# Reading a nanobody interface on CutA, swap by swap

The target is CutA, a divalent-cation tolerance protein from Alphaproteobacteria, and the binder is a nanobody of 121 residues.

Target sequence: MIHVSTTCPDLDSARMLACTALQARLAASANITPGIRSLFHWRGTIEEQEEVGLTLKTRAAHRQSLMELIEEEHPCDLPVIIWEEVGAGSDAEAWVSEETGGD

Starting nanobody: QVQLVETGGGLVQPGGSLRLSCAASGFDFSKHYMGWARQVPGKGLEWVSYIGRRGYAVYQDSVKGRFTISRDNAKSTVYLQMNSLKPEDTAVYYCATVTWDSSGRLQFESWGQGTQVTVSS

Modelled complex:
Amino acid sequence: MIHVSTTCPDLDSARMLACTALQARLAASANITPGIRSLFHWRGTIEEQEEVGLTLKTRAAHRQSLMELIEEEHPCDLPVIIWEEVGAGSDAEAWVSEETGGD
Amino acid sequence: QVQLVETGGGLVQPGGSLRLSCAASGFDFSKHYMGWARQVPGKGLEWVSYIGRRGYAVYQDSVKGRFTISRDNAKSTVYLQMNSLKPEDTAVYYCATVTWDSSGRLQFESWGQGTQVTVSS
């Protein structure tokens, strides 16, 4: 399975993305982490803001479609979206496959 | 004041098509998810489709491949193209704003008055 992750400016944005991905069966689960303190380079300074983390679990075959959904619906114009291959127990792998395969 | 006005309903034969429109006013339309729900006779209210701020669309399984939701943010209008209509699609169709509550339930907020769609021979 894979994790697809991004950060959102607020909880409502993260929840809208998560629920849209789940409803479309592009993800099996979502983890939303409030209270993220983000520091980043922007126009020659280091900026700081509070963000909400979003991590989605899905099958590798859904990676491109899920990233397209996030890019299209994300409140930021140029969101940073990352993905990683992860291993899990056999029951968790089967559950992710079932929830994202339309079965 | 939020207003949603549905048009385009009517009587159609099985296999026919209709296009519903929903004109929105009184809020920032481009910032909202929009959707369609229907009240089926003898059955409760059910969601049909919704569309994100920039056009990502989600469909109930029973209408996938037959219905297409779209939006025009410049005109503050959402559409539902309904093809291959069946008698079970007979319902009052409502346009609404869409969100999710804290329990993860899809919520259709701020409703229009509805438009009747009747599919009959």

The site on CutA is mostly helical. One stretch offers Arg15, Met16, Cys19, Thr20, Gln23 and Ala24, another offers Leu69, Glu72 and Glu73, and loops add Leu26 and Asp77. The nanobody meets it with its three binding loops, CDR1 to CDR3, and a little framework. Numbering is sequential along each chain and follows no antibody scheme.

Every structure and binding effect here is computed, a plausible guess at best, and none has been measured. Each mutant carries swaps in the nanobody and is compared with the incumbent, the best design so far.

## 1. What do p.Tyr56Phe in CDR2 and p.Trp100Tyr in CDR3 do?

Prediction: The pair is predicted to strengthen binding. Tyr56 lies against the target's Thr20, Leu69 and Glu73. Phe56 keeps those contacts and adds Ala24 and Leu26, a greasy patch that plausibly suits a ring without a hydroxyl. Tyr100 covers the target's Met16 and Cys19, as tryptophan does, and also reaches Arg15. Meanwhile, the hydrogen bond to CutA's Thr20 passes from the nanobody's Tyr33 to its Tyr50.

Neither swap can claim the gain alone, and both enter the incumbent.

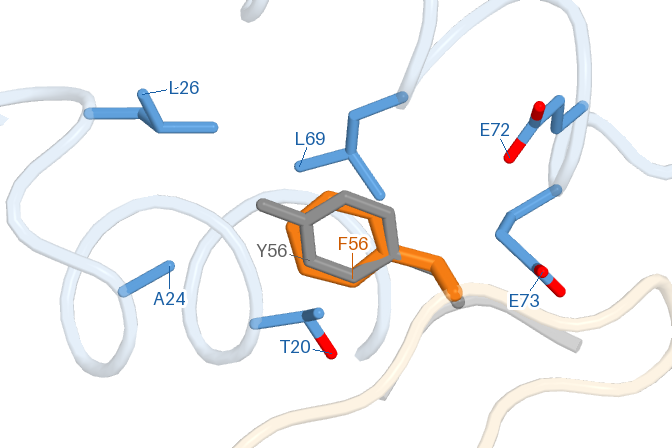
The p.Tyr56Phe swap, old side chain gray and new one orange, with target residues including Ala24, Leu26 and Leu69 in blue. These views use one predicted model apiece and draw its polar contacts as dashes; the description keeps to bonds found in a majority of the models.

## 2. How does CDR1 take p.Tyr33Val?

Prediction: This swap is expected to weaken binding sharply. Tyr33 touches the target's Met16 and Glu73, bridging both helical stretches, whereas the valine mutant cannot be placed reliably. Valine is probably too short to span that gap, so tyrosine stays.

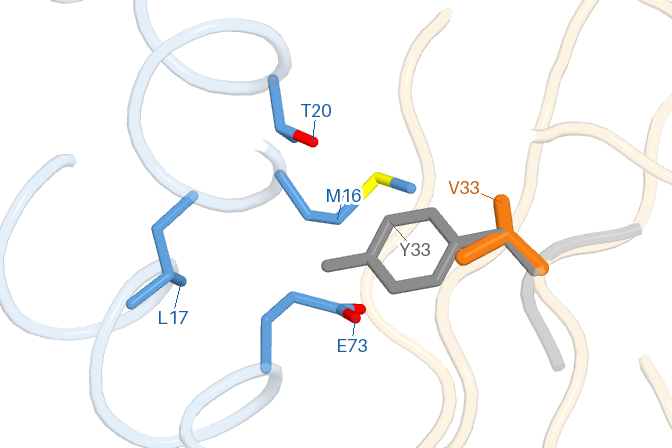
The p.Tyr33Val swap beside target Met16, Thr20 and Glu73.

## 3. What happens with p.Arg53Tyr in CDR2 and p.Asp101Ser in CDR3?

Prediction: Modelled binding is essentially unchanged. Tyr53 gives up arginine's hydrogen bonds to the backbone of the target's Glu73 and His74, but keeps its own backbone bond to Glu73 and leans against that residue. Asp101 only grazes the target's Arg15, while Ser101 bonds to it through its backbone. Gains and losses may cancel, and the incumbent stands.

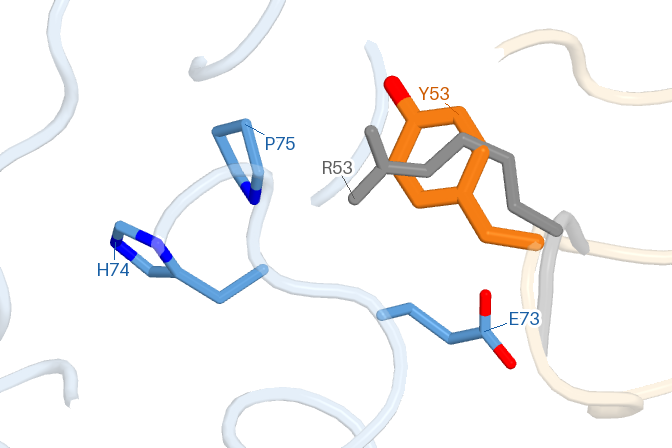
The p.Arg53Tyr swap with target Glu73, His74 and Pro75.

## 4. What comes of p.Tyr50Phe and p.Gly52Arg, both in CDR2?

Prediction: Together they are predicted to weaken binding greatly, and no dependable pose emerges. Tyr50 rests against and hydrogen-bonds to the target's Thr20, and phenylalanine lacks the hydroxyl for that bond. Gly52 just brushes the target's Glu73, where arginine adds considerable bulk. Either swap could be responsible.

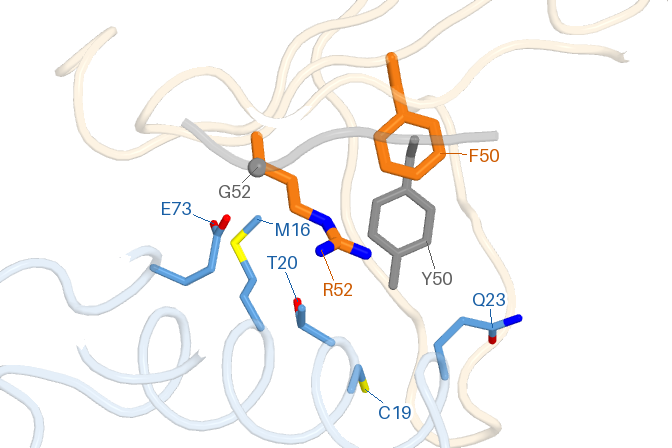
The p.Tyr50Phe and p.Gly52Arg swaps near target Thr20, Gln23 and Glu73.

## 5. How does CDR2 respond to p.Gly52Asn with p.Gly55Tyr?

Prediction: Computed binding is far weaker, and the nanobody settles in a different pose. In the incumbent both glycines sit by the target's Glu73, with Gly55 bonding to it through its backbone. Now Asn52 hydrogen-bonds to CutA's Thr20, and Tyr55 only skims its Gln23. The loop may have no room for these side chains in its original position.

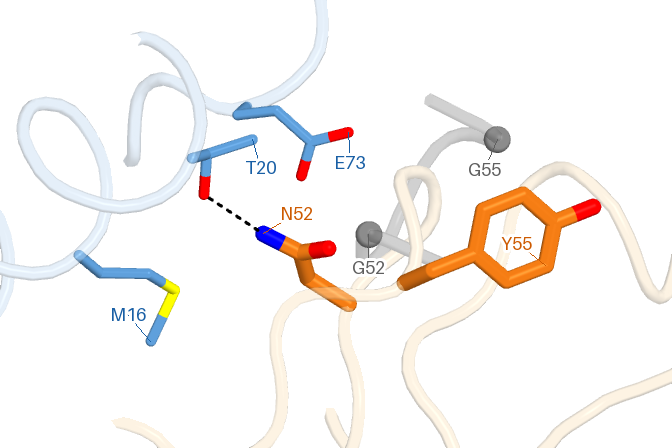
The p.Gly52Asn and p.Gly55Tyr swaps with target Met16, Thr20 and Glu73.

## 6. What about p.Gly52Asn with p.Val58Gln, also in CDR2?

Prediction: This combination is expected to weaken binding severely. Val58 normally presses against the target's Gln23, and glutamine replaces that compact, nonpolar group with a longer, polar one. The mutant finds no trustworthy placement. Asn52 is shared with the previous mutant, which makes it a suspect without clearing Gln58.

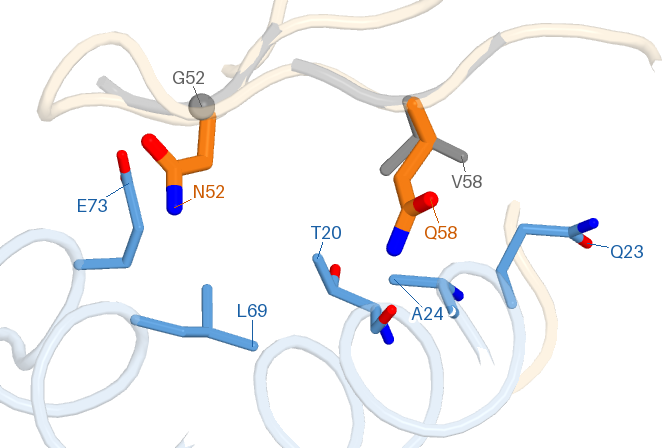
The p.Gly52Asn and p.Val58Gln swaps, laid onto the incumbent's pose near target Gln23, Ala24 and Glu73.

## 7. Where do p.Arg53Asn and p.Phe56Ile leave CDR2?

Prediction: They are predicted to weaken binding by a wide margin, leaving the pose uncertain. Asparagine may be too short for arginine's bonds to the backbone of the target's Glu73 and His74. Isoleucine is hydrophobic, but lacks the flat face that Phe56 spreads from the target's Ala24 to Leu69. The two effects cannot be separated.

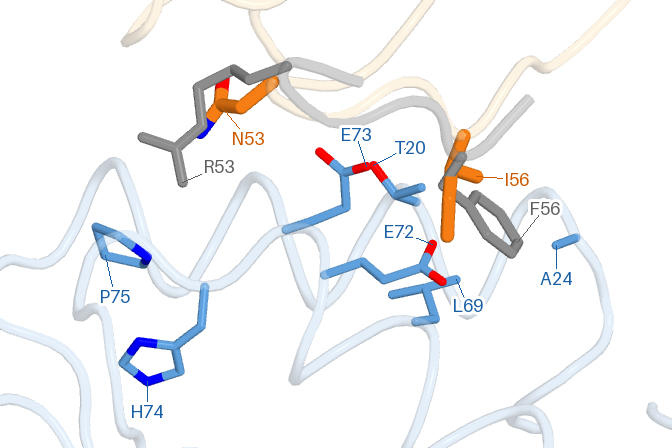
The p.Arg53Asn and p.Phe56Ile swaps with target Ala24, Leu69, Glu73 and His74.

## 8. What does p.Phe56Thr do on its own?

Prediction: This single CDR2 swap brings a steep fall in predicted binding. Phe56 touches the target's Thr20, Ala24, Leu26, Leu69 and Glu73, and with threonine no convincing complex forms. Tyrosine and phenylalanine both support a pose here, while neither branched replacement does, so the patch appears to need an aromatic ring.

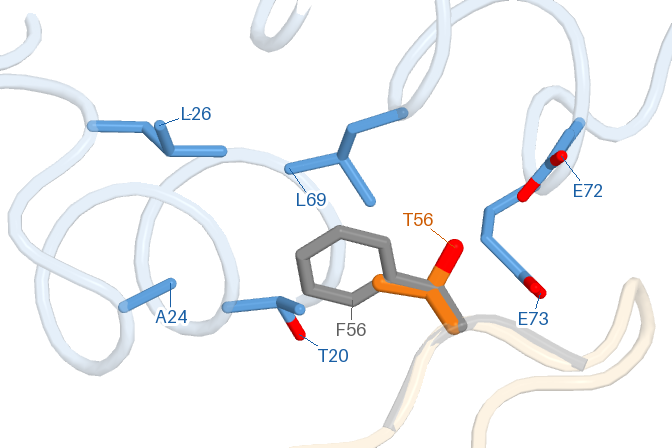
The p.Phe56Thr swap, laid onto the incumbent's pose among target Thr20, Ala24, Leu26 and Leu69.

## 9. What is the effect of p.Phe108Leu in CDR3?

Prediction: Leucine is predicted to strengthen binding. Neither side chain makes lasting contact with CutA, and the only new contact is elsewhere, between the nanobody's Arg53 and the target's Pro75. The smaller residue might let the loops settle differently, but the contacts do not really explain the gain. Leu108 joins the incumbent.

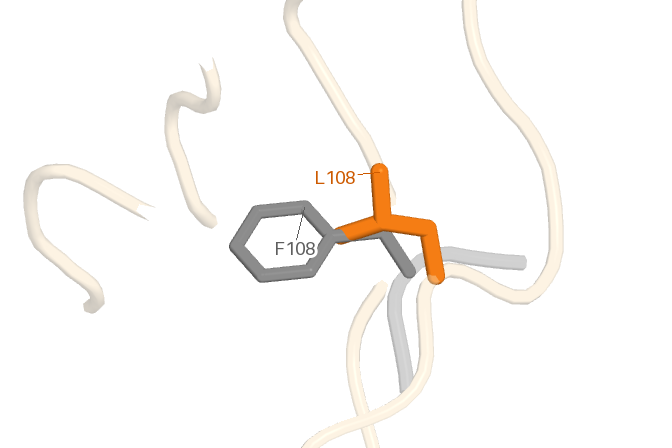
The p.Phe108Leu swap, with no target residue near enough to draw.

## 10. How do p.Arg53Tyr in CDR2 and p.Ser102Glu in CDR3 fare?

Prediction: The mutant is expected to weaken binding. Tyr53 keeps its backbone bond to the target's Glu73 but loses arginine's other links to Glu73, His74 and Pro75. Glu102 could in principle pair with the target's Arg15, yet only grazes it, as serine does. Contacts also shift around CutA's Gln23, which gains the nanobody's Tyr50 but loses Trp47 and Val58. The incumbent remains.

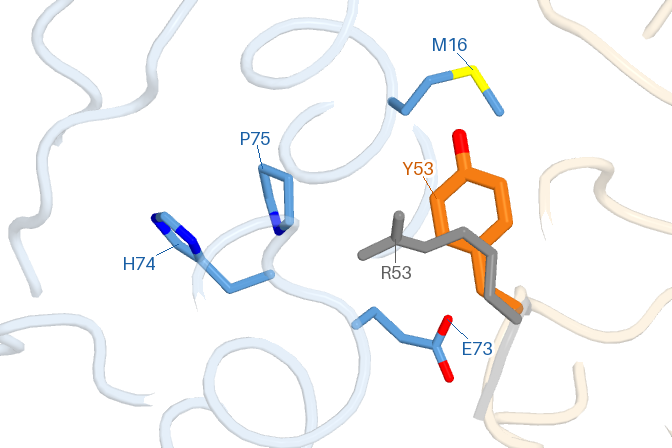
The p.Arg53Tyr swap near target Met16, Glu73, His74 and Pro75.

## 11. What follows from p.Gly55His in CDR2 and p.Tyr100Gln in CDR3?

Prediction: Modelled binding weakens drastically, with no reliable pose to inspect. Histidine adds a ring where Gly55 brings its backbone up to the target's Glu73. Glutamine removes the ring that covers the target's Arg15, Met16 and Cys19, and is probably a poor partner for the sulfur-containing pair. Either change could explain the loss.

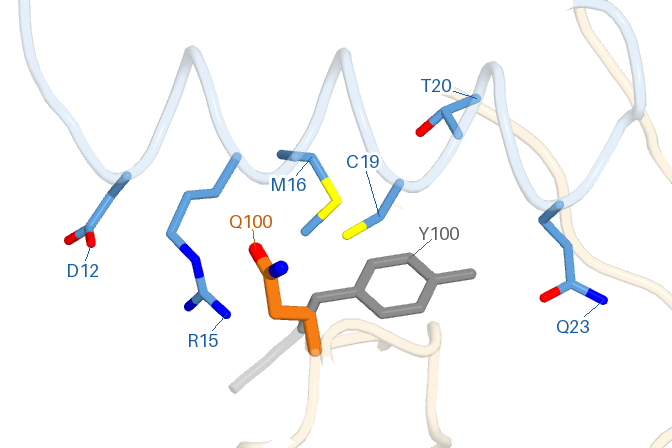
The p.Tyr100Gln swap facing target Arg15, Met16 and Cys19.

## 12. What do p.Gly52Ala in CDR2 and p.Ser102Glu in CDR3 change?

Prediction: Binding is predicted to stay about level. Alanine's methyl group turns glycine's glancing contact with the target's Glu73 into real packing, while Glu102 remains at the fringe of CutA's Arg15. The nanobody's Arg53, however, loses its bonds to the backbone of the target's Glu73 and His74. A small side chain seems to fit at position 52, though neither swap is kept here.

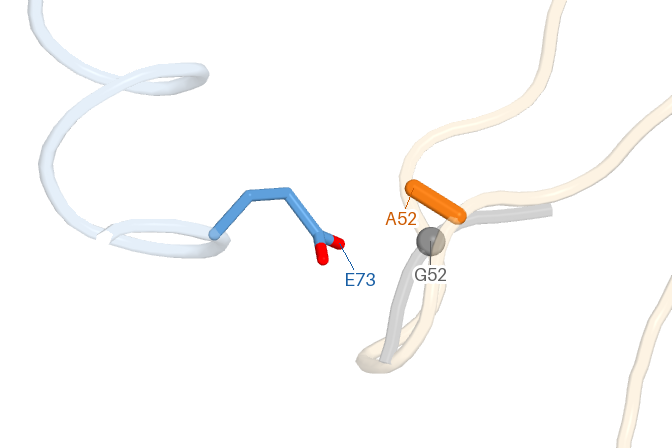
The p.Gly52Ala swap next to target Glu73.

## 13. What results from p.Gly52Asp in CDR2 and p.Ser102Asp in CDR3?

Prediction: These swaps are expected to weaken binding heavily, and the pose becomes unreliable. Asp52 would put bulk and negative charge beside the target's acidic Glu73. Position 102, only lightly in touch with CutA's Arg15, has already accepted an acid, so Asp52 is the likelier cause.

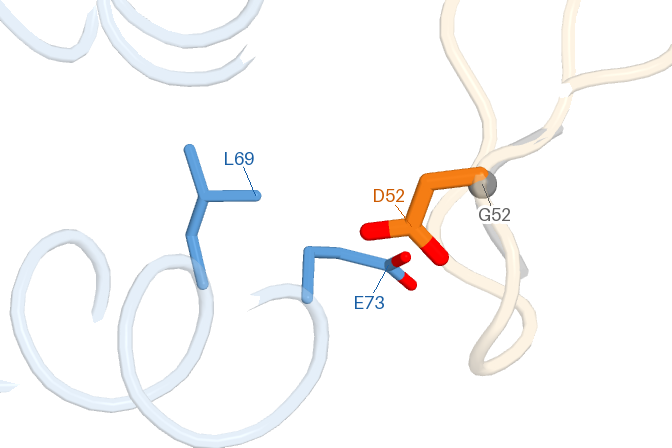
The p.Gly52Asp swap, laid onto the incumbent's pose by target Leu69 and Glu73.

## 14. How does p.Gly52Arg behave alone?

Prediction: A large loss of binding is predicted for this CDR2 swap. A positive charge beside the target's Glu73 looks attractive, yet the mutant has no credible placement. Mutants with basic, acidic and neutral amide side chains here all fare badly, while alanine is tolerated, which points to size as the limit.

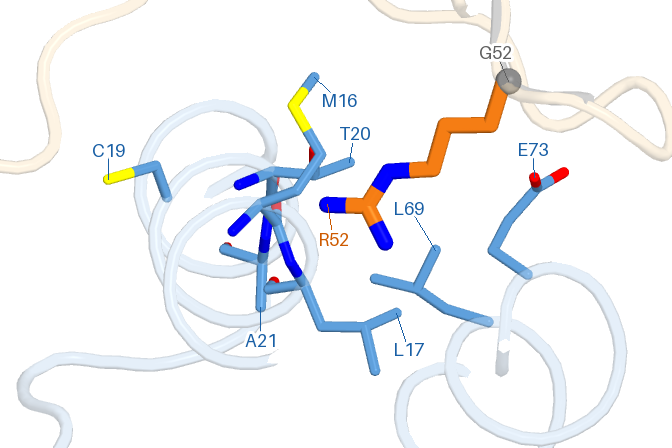
The p.Gly52Arg swap, laid onto the incumbent's pose among target Met16, Thr20, Leu69 and Glu73.

## 15. How does p.Arg53Tyr behave alone?

Prediction: By itself, this CDR2 swap is predicted to weaken binding greatly. Tyr53 lies against the target's Glu73 and keeps its backbone bond there, but arginine's hold on the Glu73 and His74 backbone and on Pro75 is gone. Those losses may matter, although the milder results in mutants 3 and 10 suggest that the cost depends on the rest of the nanobody.

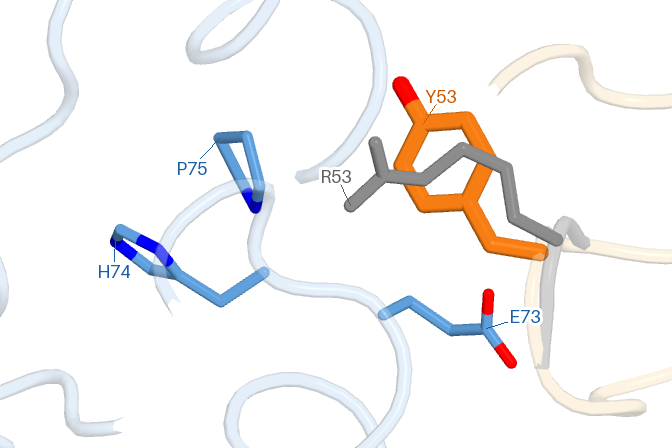
The p.Arg53Tyr swap alongside target Glu73, His74 and Pro75.

## 16. What happens with p.Gly55Ser in CDR2 and p.Tyr100Trp in CDR3?

Prediction: Computed binding is much weaker. Ser55 hydrogen-bonds to the target's Glu72 in place of glycine's backbone bond to Glu73. Trp100 still covers the target's Met16 and Cys19 but misses Arg15, and the nanobody's Tyr50 loses its bond to CutA's Thr20. The starting design holds a pose with Trp100, so suspicion leans toward serine disturbing the loop.

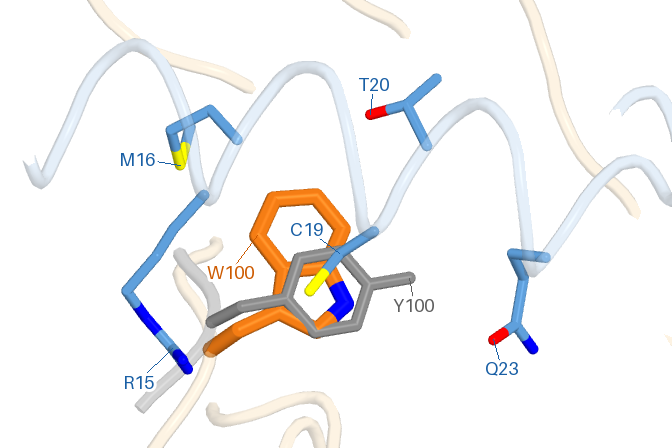
The p.Tyr100Trp swap with target Arg15, Met16 and Cys19.

## 17. What do p.Tyr50His in CDR2 and p.Asp101Trp in CDR3 bring?

Prediction: The pair is expected to weaken binding substantially. His50 preserves tyrosine's hydrogen bond to the target's Thr20 but loses its contact with Met16. Trp101 trades aspartate's faint touch on the target's Arg15 for packing against Cys19 and Gln23. The contacts do not account for so large a drop, and added packing is evidently no guarantee of a gain.

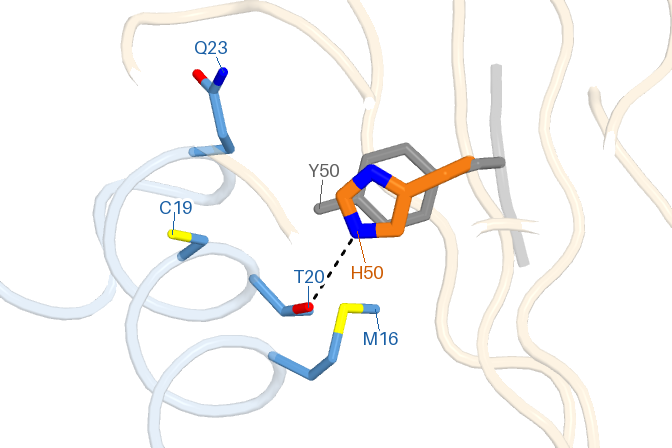
The p.Tyr50His swap near target Met16, Thr20 and Gln23.

## 18. How do p.Arg53Pro in CDR2 and p.Tyr100Trp in CDR3 play out?

Prediction: They are predicted to weaken binding sharply. Pro53 hardly reaches the target's Glu73 and loses all of arginine's hydrogen bonds. Proline has no backbone NH to donate, so it probably cannot make the bond that arginine and tyrosine both provide. Trp100 again keeps the target's Met16 and Cys19 but misses Arg15, and may share the blame.

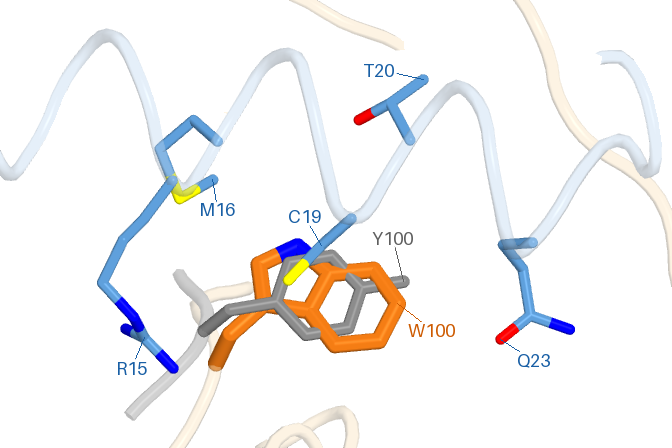
The p.Tyr100Trp swap beside target Arg15, Met16, Cys19 and Thr20.

## 19. What do p.Gly52Ala and p.Arg53Tyr do together in CDR2?

Prediction: This pairing is predicted to strengthen binding. Ala52 nestles against the target's Glu73, which glycine only brushes, while Tyr53 keeps just its backbone bond to that residue. The nanobody's Tyr33 takes over the hydrogen bond to CutA's Thr20 from Tyr50, which now touches Gln23, and Tyr100 lets go of the target's Arg15.

Since Tyr53 alone does poorly, adding Ala52 is what reverses the result. Alanine already loosens arginine's bonds in mutant 12, so there may be less to lose by replacing arginine. Both swaps enter the incumbent.

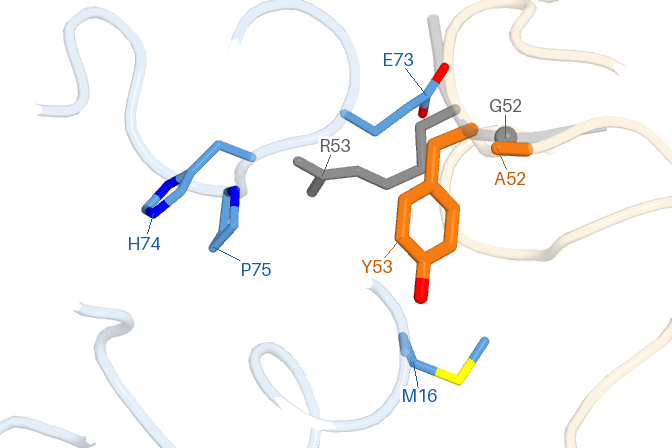
The p.Gly52Ala and p.Arg53Tyr swaps with target Met16, Glu73, His74 and Pro75.

## What CutA wants from a binder

The best design is mutant 19, carrying p.Gly52Ala, p.Arg53Tyr, p.Tyr56Phe, p.Trp100Tyr and p.Phe108Leu. It is predicted to bind far more strongly than the starting nanobody, and its interface is modelled with confidence.

Final nanobody: QVQLVETGGGLVQPGGSLRLSCAASGFDFSKHYMGWARQVPGKGLEWVSYIAYRGFAVYQDSVKGRFTISRDNAKSTVYLQMNSLKPEDTAVYYCATVTYDSSGRLQLESWGQGTQVTVSS

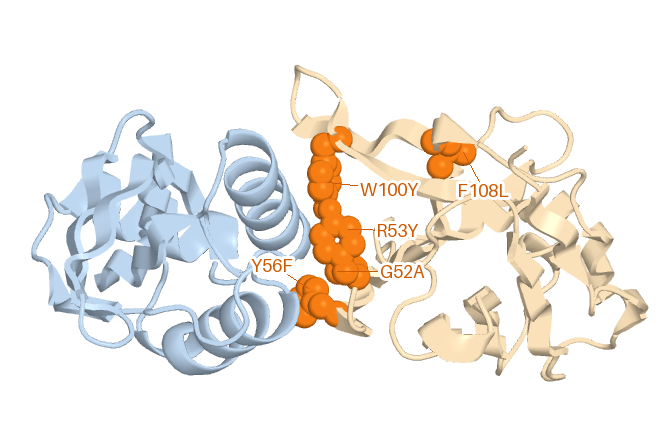
The whole final complex, with CutA in pale blue, the nanobody in pale orange and the side chains that differ from the start as orange spheres.

The predictions favor a CDR2 that wraps the target's Glu73 with backbone hydrogen bonds from positions 53 to 56. Position 52 should be tiny, and position 55 is safest as glycine, though its replacements are only tested in pairs. Tyrosine at 53 is favored when alanine precedes it. Arg54, never swapped, forms a salt bridge with the target's Asp77.

Around that core, the predictions favor aromatic rings: Phe56 on the target's Ala24, Leu26 and Leu69, Tyr33 on its Met16 and Thr20, and Tyr100 on its Met16 and Cys19. The nanobody's Trp47, Tyr50 and Val58 surround CutA's Gln23, and leucine is preferred to phenylalanine at 108, away from the interface.

They argue against anything larger than alanine at 52, proline at 53, and trading the rings at 33, 56 or 100 for smaller nonaromatic side chains. Above all, they discourage choosing a charge to match Glu73 without first checking that the side chain has room.